Reading a mostly greasy groove on FliS, one variant at a time

What should a binder do with an arginine that sits among greasy neighbours? That arginine is the most distinctive residue of the site considered here, on the flagellar protein FliS from Nostoc. The binder is a nanobody, a small single-domain antibody fragment that mostly touches its target through three loops, CDR1, CDR2 and CDR3. All structures and outcomes here are computed by a prediction model, not measured, and real binding may differ.

Target sequence: MNDFTQTFLLRQEAQANLDNLVSNLQTIQTLLQEGQSPTIENIIKESIYLIEKIMPNLAFDNALKLTYLVRFLVNCLLDLETISSDTDKINQTIQEITIWHDTVITIFQSN

Starting nanobody: QVQLVESGGGLVQSGDSLRLSCTASGRTSRFLLMGWYRQAPGKRRELVADIFSNGSAVYADSVKGRFTISRDNTKDTVYLQMNSLKPEDTAVYYCNAIDSGTYRDYWGKGTQVTVSS

A model of the two together, with the target as the first chain:
């Protein structure tokens, strides 16, 4: 397999992982509205894993943005019980996830 | 609990190099993310470099090409090689780590780096 073919396949894998990350962020928003804590935890952890897999294939500026997304997701995970019990915090968290969702889509389009 | 211990700071001249290290001690497992932050007097703490367990690293624009982060997962240690130091690199440098099992965020007490003209 030549370098061109291997590079193309690695880019396709990274874009699939980005698409899965976008889908997971939308799912977290939906589950926060429904209040299901154990499922939300698993989706957050999966999202952190997807970012780790995506990271080697990104330009520095985009990799830096996803590092901040990891820290946001970690904070959500640690505070999830508090967030899930407060309607204002749920709405605030959903708004922040919307911003991150749009950011990830922009990375998708620029790669 | 986890304790992060930084070392390698000091007073150097512009153009010099320093190598910081940070070792996690206590009951530890694996770290998702380890990194370095810095805080200059009167400024907010800012990211310098982060590194994932798989070796993927990111840097602030102000240190790209001069600083290199690396980690040794077998020793739970992260390093920051700082080359071509400038007076504006003067700050307290803090080690940070995120536990992969608990996702708890740990901070060291910091090590002073001072770069004179």
């Amino acid at each position: 397999m030549n370098d061109f073919t291997q590079t193309f396949l690695l880019r396709q894998e990274a874009q699939a992982n980005l698409d899965n990350l976008v889908s997971n962020l939308q799912t977290i928003q939906t589950l926060l509205q429904e209040g299901q804590s154990p499922t939300i935890e698993n989706i957050i952890k999966e999202s952190i894993y997807l970012i780790e897999k995506i990271m080697p294939n990104l330009a520095f500026d985009n990799a830096l943005k996803l590092t901040y997304l990891v820290r946001f997701l970690v904070n959500c995970l640690l505070d999830l019980e508090t967030i899930s019990s407060d309607t204002d915090k749920i709405n605030q968290t959903i708004q922040e996830i919307t911003i991150w969702h749009d950011t990830v889509i922009t990375i998708f389009q620029s790669n | 609990q986890v304790q992060l211990v930084e070392s390698g700071g000091g007073l150097v001249q512009s153009g010099d190099s320093l190598r910081l290290s940070c070792t996690a001690s206590g009951r530890t497992s694996r770290f998702l993310l380890m990194g370095w932050y810095r805080q200059a007097p009167g400024k907010r703490r800012e990211l310098v470099a982060d590194i994932f367990s798989n070796g993927s690293a990111v840097y602030a624009d102000s240190v790209k090409g001069r600083f290199t982060i690396s980690r040794d997962n077998t020793k739970d240690t992260v390093y920051l090689q700082m080359n071509s130091l400038k007076p504006e690199d003067t700050a307290v440098y803090y080690c940070n780590a995120i536990d992969s099992g608990t996702y708890r965020d740990y901070w060291g007490k910091g090590t002073q780096v001072t770069v004179s003209s």

Both chains are numbered straight along the sequences shown, not by an antibody scheme. The arginine is the target's R71. Around it, on helices, lie the target's M55, F60, A63, L64, V70, V74 and L77, with polar or charged K45, E52, T67 and N75 at the edges. In the starting model, the binder's D50 forms a salt bridge with R71, while Y37 and N96 hydrogen-bond to it. F52 and V58 in CDR2, and I98 and Y103 in CDR3, cover nonpolar surface. This start is the first baseline.

At the end of CDR3, the binder's D105 comes only loosely near R71. What happens with D to Q at position 105?

Prediction: the variant ranks higher, and Q105 joins the baseline. The new side chain lies against V74 and hydrogen-bonds to N75, and L33 now rests on R71. A likely reason is that Q is longer than D and carries no charge, which suits a spot beside a nonpolar and a polar neutral residue.

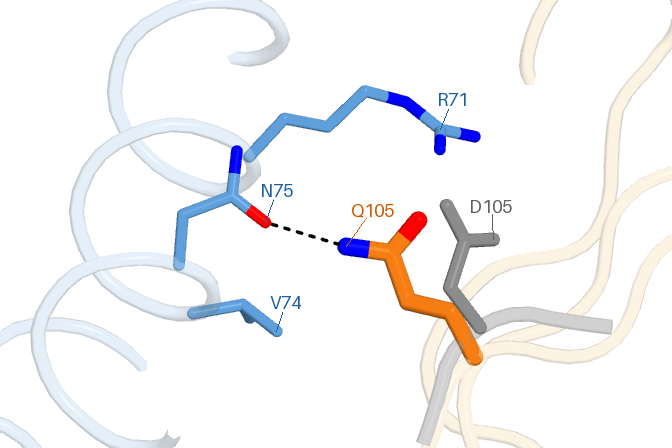
Close-up of D to Q at position 105, with the old side chain gray, the new one orange and the target's R71, V74 and N75 blue. Dashes in these pictures mark polar contacts in a single prediction; the description keeps to bonds found in a majority of the models.

Now take three binder positions at once: L to R at position 32 in CDR1, and D to L at position 50 and N to L at position 54 in CDR2. Can the interface absorb all three swaps?

Prediction: the effect is strongly negative, so the baseline stays. Before, L32 rested on I48, D50 paired with R71, and the N54 side chain hydrogen-bonded to the backbone of E52. The model gives no trustworthy placement for the variant, so its new contacts can't be read. Losing the negative partner of R71 may contribute, but the swaps aren't separated.

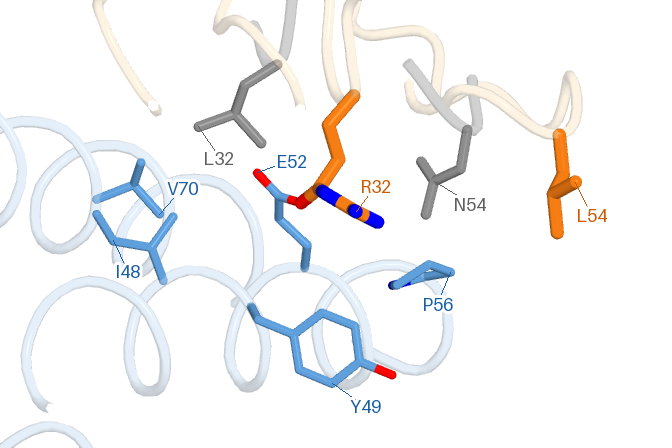
Close-up of L to R at position 32 and N to L at position 54, with the target's I48, Y49, E52, P56 and V70.

What if position 50 keeps a polar side chain while its neighbours grow? This variant combines G to L at position 35 in CDR1 with D to N at position 50 and V to F at position 58 in CDR2.

Prediction: it ranks far lower, and the baseline is unchanged. N50 trades the salt bridge with R71 for a hydrogen bond to T67. F58 meets F60 and A63 but gives up L64 and T67, L35 only grazes R71, and L33 loses R71. The added bulk may crowd the interface, though no single swap can be blamed.

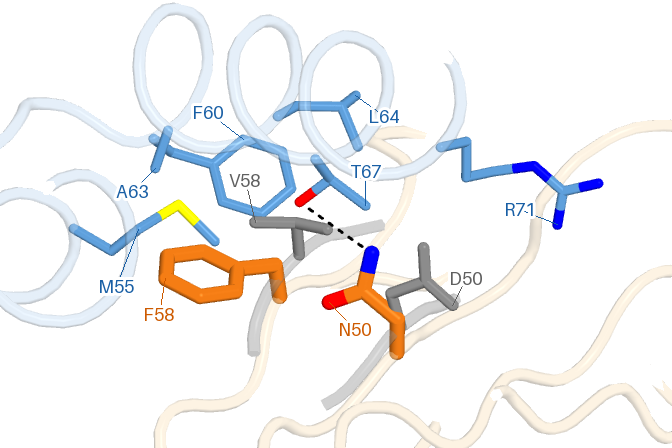
Close-up of V to F at position 58 and D to N at position 50, with the target's M55, F60, A63, L64, T67 and R71.

A gentler question: in CDR2, the binder's S56 sits against M55. Does S to T at position 56 matter?

Prediction: the variant ranks level with the baseline, which keeps S56. T56 still touches M55, while nearby S53 loses its hydrogen bond to E52. One extra methyl group is probably too small a change to count for much here.

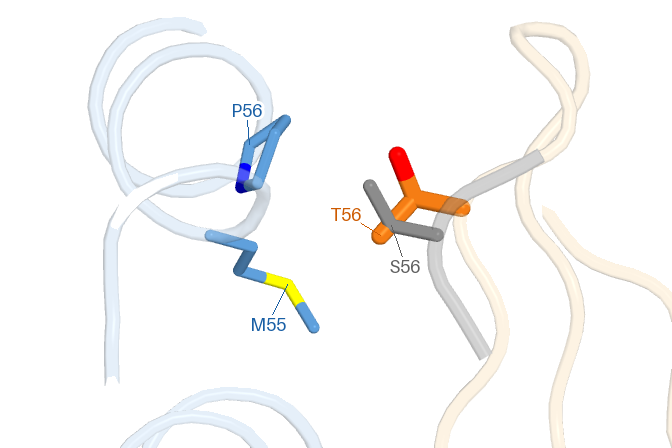
Close-up of S to T at position 56, with the target's M55 and P56.

Next, F to R at position 52 in CDR2 arrives with two CDR3 swaps, T to D at position 102 and R to S at position 104. Could a positive charge at 52 make use of nearby E52?

Prediction: the effect is strongly negative, and nothing carries forward. F52 had covered E52, M55 and V70, while T102 and R104 were only near L78. The variant has no reliable placement. A charge facing M55 and V70 is a plausible problem, but this trio can't prove it.

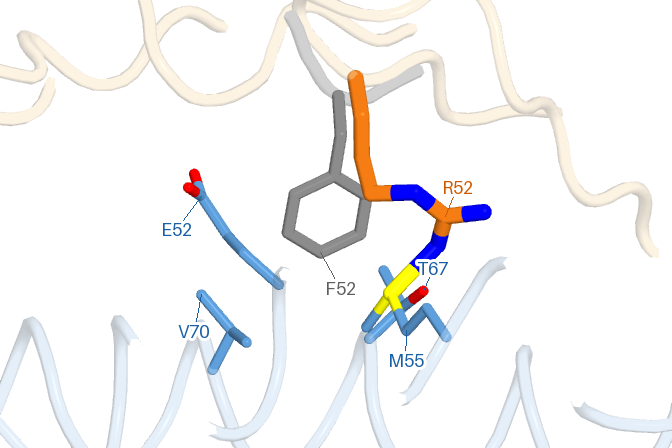
Close-up of F to R at position 52, with the target's E52, M55, T67 and V70.

S to T at position 56 returns, now with A to I at position 57 in CDR2 and S to R at position 100 in CDR3. What does the combination do?

Prediction: it ranks higher, and T56, I57 and R100 all enter the baseline. R100, where S100 had no steady contact, forms a salt bridge with E52. I57 only skims F60, and T56 stays on M55. L32 gains E52 and F52 gains T67, while L33 loses R71 and S53 loses its bond to E52. The opposite charges of R100 and E52 offer a likely reason, but A57I and S100R aren't tested apart.

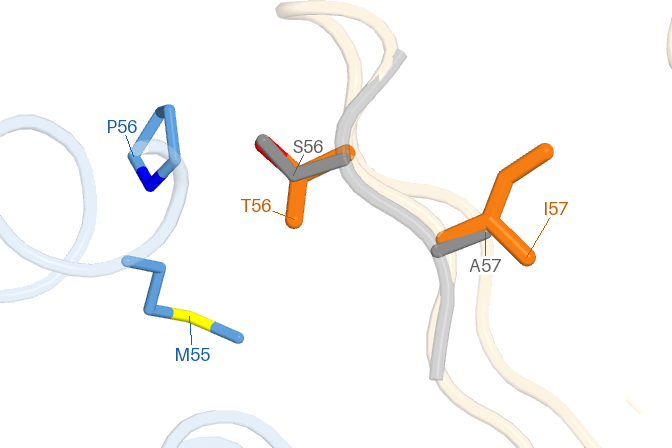
Close-up of S to T at position 56 and A to I at position 57, with the target's M55 and P56.

The binder's F52 now lies against M55, T67 and V70. What does one hydroxyl group add, with F to Y at position 52?

Prediction: the effect is positive, and Y52 becomes part of the baseline. All three contacts remain, and a hydrogen bond to T67 appears. Y keeps the aromatic ring while adding a polar group, which probably suits a spot where greasy residues border a threonine.

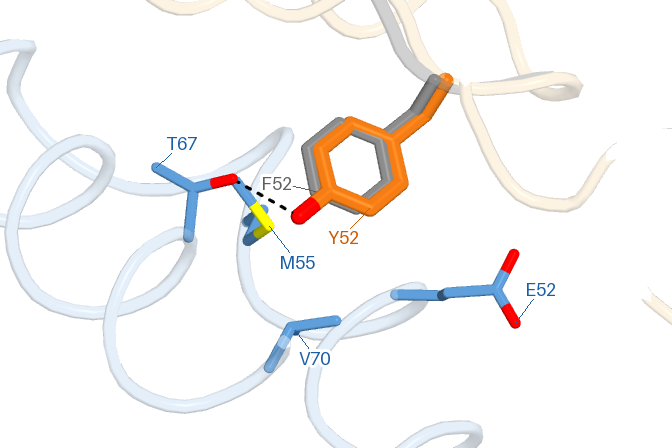
Close-up of F to Y at position 52, with the target's E52, M55, T67 and V70.

Suppose the ring at position 52 goes and another arrives nearby: Y to L at position 52, V to Y at position 58, and N to I at position 96 in CDR3. Does the interface rearrange successfully?

Prediction: this variant ranks far lower, and the baseline holds. The binder settles in a different pose. L52 now meets V70, R71 and V74, Y58 only brushes R71 instead of covering A63, L64 and T67, and I96 has no steady contact where N96 hydrogen-bonded to R71. The larger residue at 58 may not fit the old arrangement, but the three swaps remain entangled.

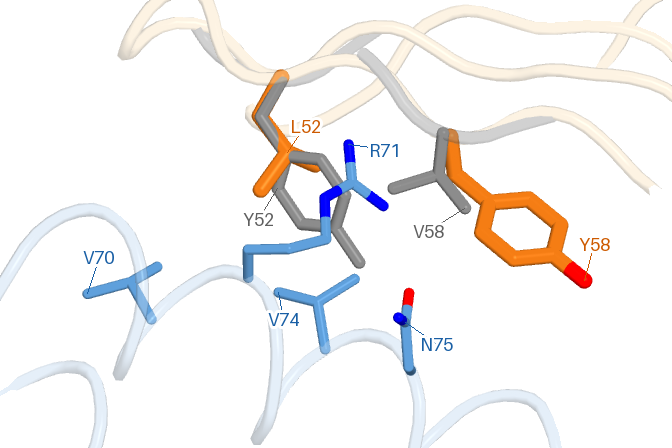
Close-up of Y to L at position 52 and V to Y at position 58, with the old binder laid onto the new pose and the target's V70, R71, V74 and N75.

Back to a question left open: what does Y to R at position 52 do alone?

Prediction: it ranks far lower, and Y52 stays. The variant has no dependable pose, so only the old contacts, with M55, T67 and V70, can be described. With no other swap present, the result belongs to this one. A positive charge probably suits M55 and V70 poorly.

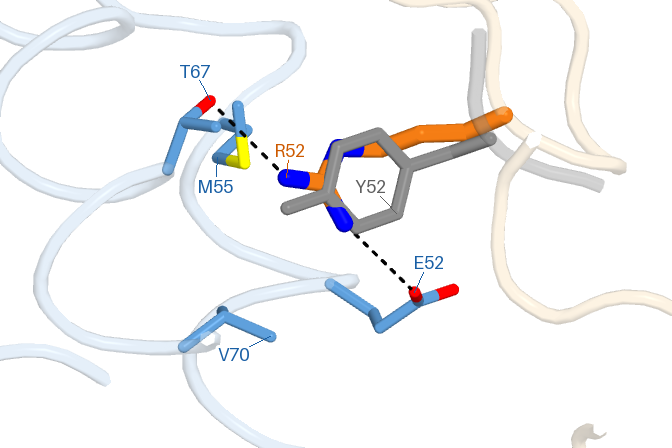
Close-up of Y to R at position 52, with the target's E52, M55, T67 and V70.

In CDR3, the binder's Y103 spans K45, I48, V74 and L77. What follows from Y to P at position 103?

Prediction: the effect is strongly negative, and Y103 stays. P103 reaches only L77, and L32 loses its contact with I48. P is much smaller than Y, so it probably leaves nonpolar surface uncovered.

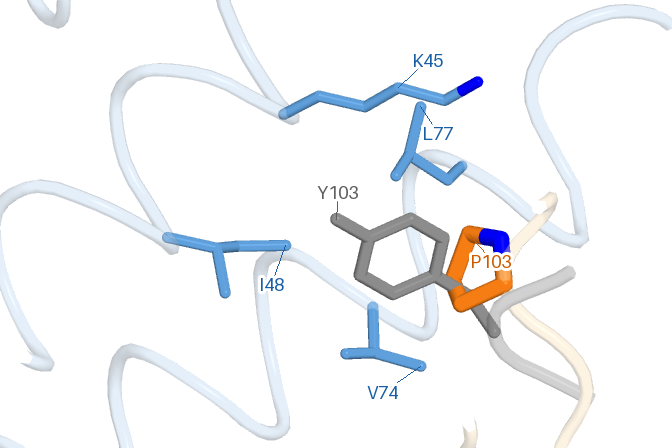
Close-up of Y to P at position 103, with the target's K45, I48, V74 and L77.

The binder's L33, in CDR1, makes only light contact with V70 and R71. Is there room for L to Y at position 33?

Prediction: the variant ranks far lower, and L33 remains. No confident placement emerges, so the contacts don't show what goes wrong. The greater size of Y is a possible cause.

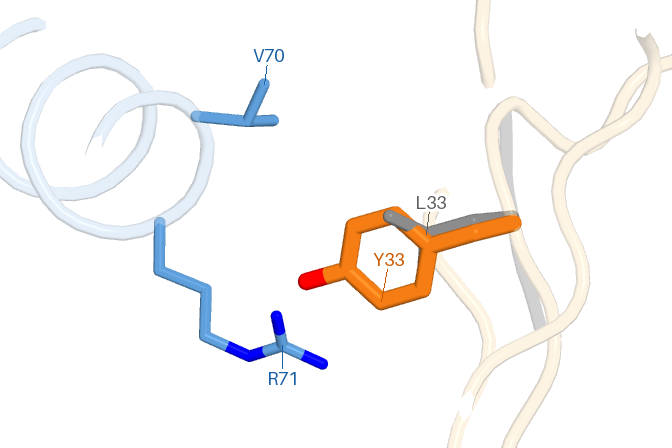
Close-up of L to Y at position 33, with the target's V70 and R71.

Consider three swaps together: Y to H at position 52 in CDR2, with I to N at position 98 and Y to W at position 103 in CDR3. Do they preserve enough of the greasy contact?

Prediction: the effect is strongly negative, and none is kept. In the baseline, Y52 covers M55, T67 and V70, I98 sits on V74, and Y103 spans its four residues. The variant's pose is unreliable. Putting polar N where I met V74 may hurt, but the blame can't be divided.

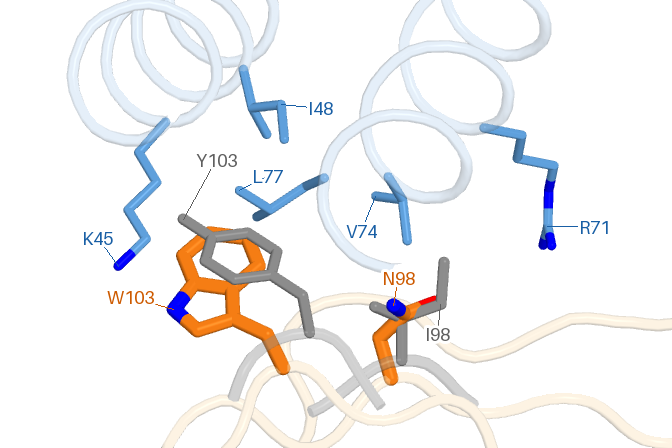
Close-up of Y to W at position 103 and I to N at position 98, laid onto the earlier design's pose, with the target's K45, I48, R71, V74 and L77.

How much does the binder's CDR3 hydrogen bond to R71 matter? N to G at position 96 removes the side chain that makes it.

Prediction: the variant ranks level, and the baseline keeps N96. G96 has no steady contact. D50 and Y37 also engage R71 in the baseline, so this bond may be partly redundant.

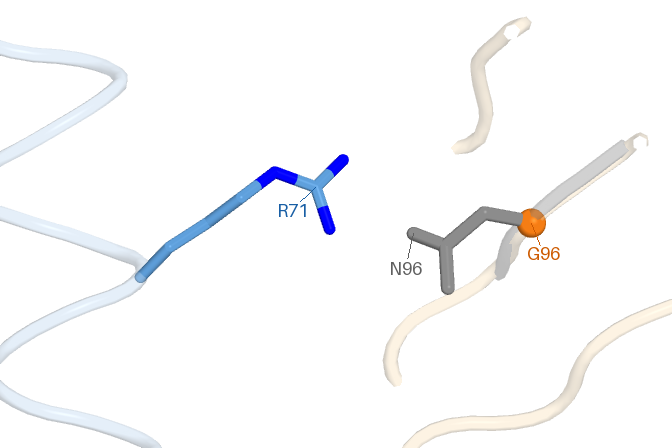
Close-up of N to G at position 96, with the target's R71.

In CDR2, the binder's V58 touches A63, L64 and T67. What about a far larger side chain, V to W at position 58, on its own?

Prediction: it ranks far lower, and V58 stays. The pose can't be trusted, so no new contacts are described. Here the swap stands alone, and W is probably too bulky for the space V fills.

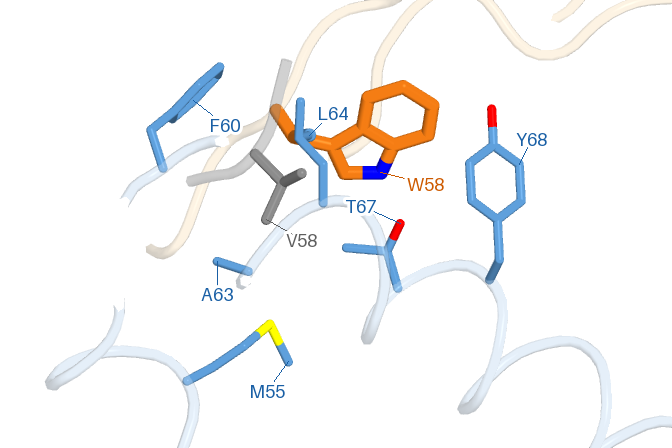
Close-up of V to W at position 58, with the target's M55, F60, A63, L64, T67 and Y68.

Can a different ring serve at position 52? Y to W there comes with T to S at position 56 in CDR2 and Q to D at position 105 in CDR3.

Prediction: the effect is strongly negative, and the baseline stands. W52 covers E52, M55, T67 and V70 but lacks the hydrogen bond to T67. S56 barely meets M55 and P56. D105 pairs with R71 but gives up V74 and N75, while L32 loses I48 and D50 loses its bond to T67. Lost polar contact with T67 may matter, yet the swaps aren't isolated.

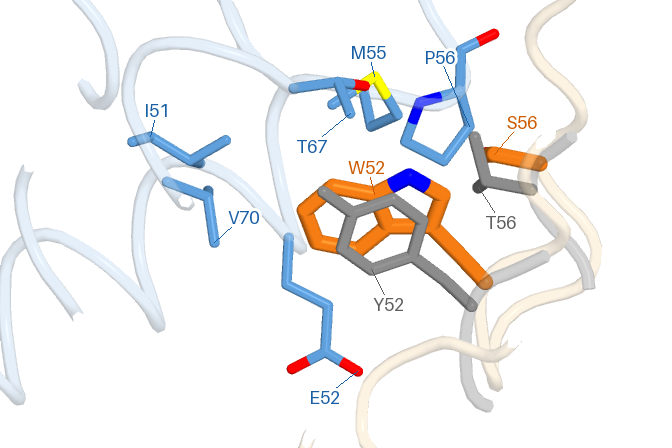
Close-up of Y to W at position 52 and T to S at position 56, with the target's I51, E52, M55, P56, T67 and V70.

At the edge of CDR2, the binder's Y59 just grazes L64. Does Y to L at position 59 change the ranking?

Prediction: it ranks about the same, and Y59 is retained. L59 rests on F60 instead. Both side chains can offer nonpolar surface, which may explain the tie.

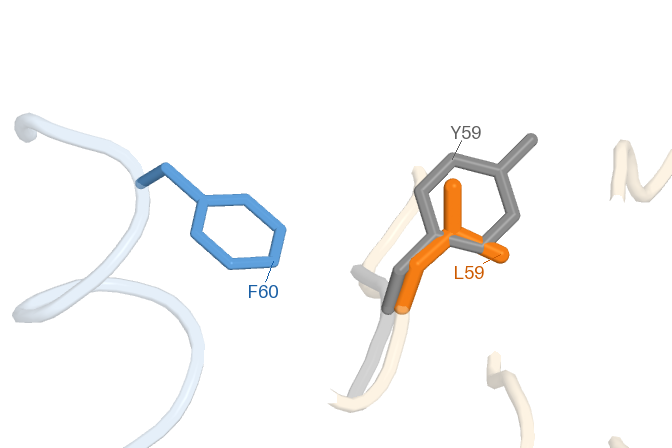
Close-up of Y to L at position 59, with the target's F60.

Does position 103 need an aromatic ring, or just reach? Consider Y to M at position 103.

Prediction: there is no clear change in rank, and Y103 stays. M103 keeps K45, I48 and L77, adds Y49 and loses V74. S53 regains a hydrogen bond to E52, and the backbones of R100 and G101 bond to Y49 and K45. M is long and nonpolar, so it can probably cover much of the same surface without a ring.

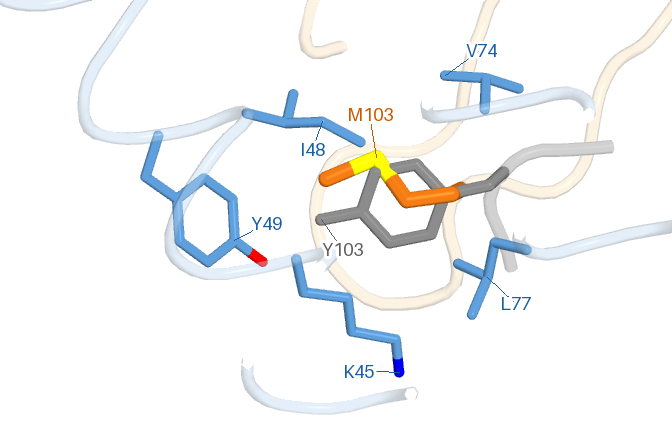
Close-up of Y to M at position 103, with the target's K45, I48, Y49, V74 and L77.

Finally, what if negative charge moves along CDR2, through D to S at position 50, S to D at position 53 and N to D at position 54?

Prediction: the variant ranks far lower, and all three swaps are dropped. D50 had paired with R71 and bonded to T67, S53 was only near E52, and N54 bonded to the backbone of E52. No firm pose replaces these. Moving negative charge away from R71 and towards E52 is a plausible fault, though the swaps come together.

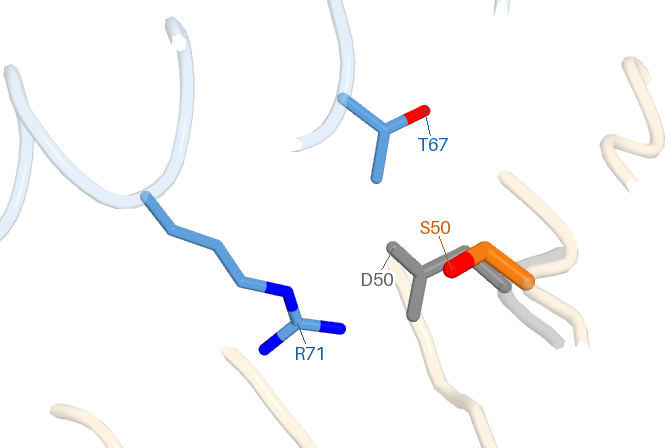
Close-up of D to S at position 50, with the target's T67 and R71.

The best design is therefore the start with Y52, T56, I57, R100 and Q105, and it is predicted to rank far higher than the start.

Final nanobody: QVQLVESGGGLVQSGDSLRLSCTASGRTSRFLLMGWYRQAPGKRRELVADIYSNGTIVYADSVKGRFTISRDNTKDTVYLQMNSLKPEDTAVYYCNAIDRGTYRQYWGKGTQVTVSS

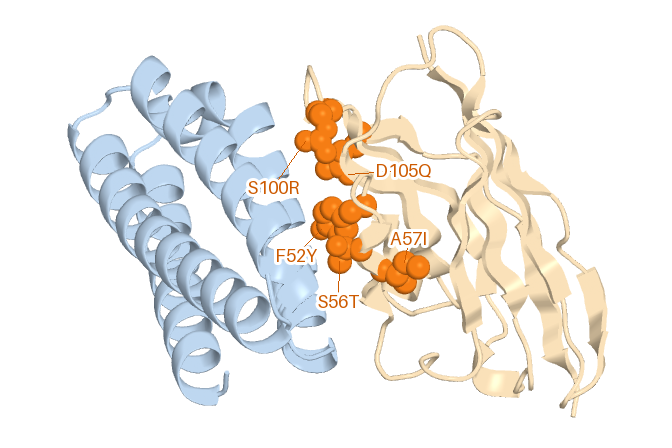
The whole final complex, with the target pale blue, the binder pale orange and the side chains that differ from the start shown as orange spheres.

What does this target want from a binder? The predictions favor an aromatic side chain with a polar tip at position 52: Y ranks above F, and R alone ranks far lower. They favor small, nonpolar V at 58, since W alone ranks far lower and F and Y fare badly in combinations. At 103 they favor a long side chain that covers nonpolar surface, either Y or M, but not P. At 33, L is preferred to Y. For R71, keeping D50 looks prudent, though every swap there came with others. The N96 bond appears dispensable. Q suits 105 better than D, beside V74 and N75. R100 is a promising partner for E52, but its gain is shared with I57. Positions 56 and 59 tolerate the single swaps tried. L32, N54 and I98 also seem worth keeping, with less certainty, because their swaps were never tested alone. Above all, avoid a positive charge against M55 and V70, and avoid excess bulk over A63 and L64.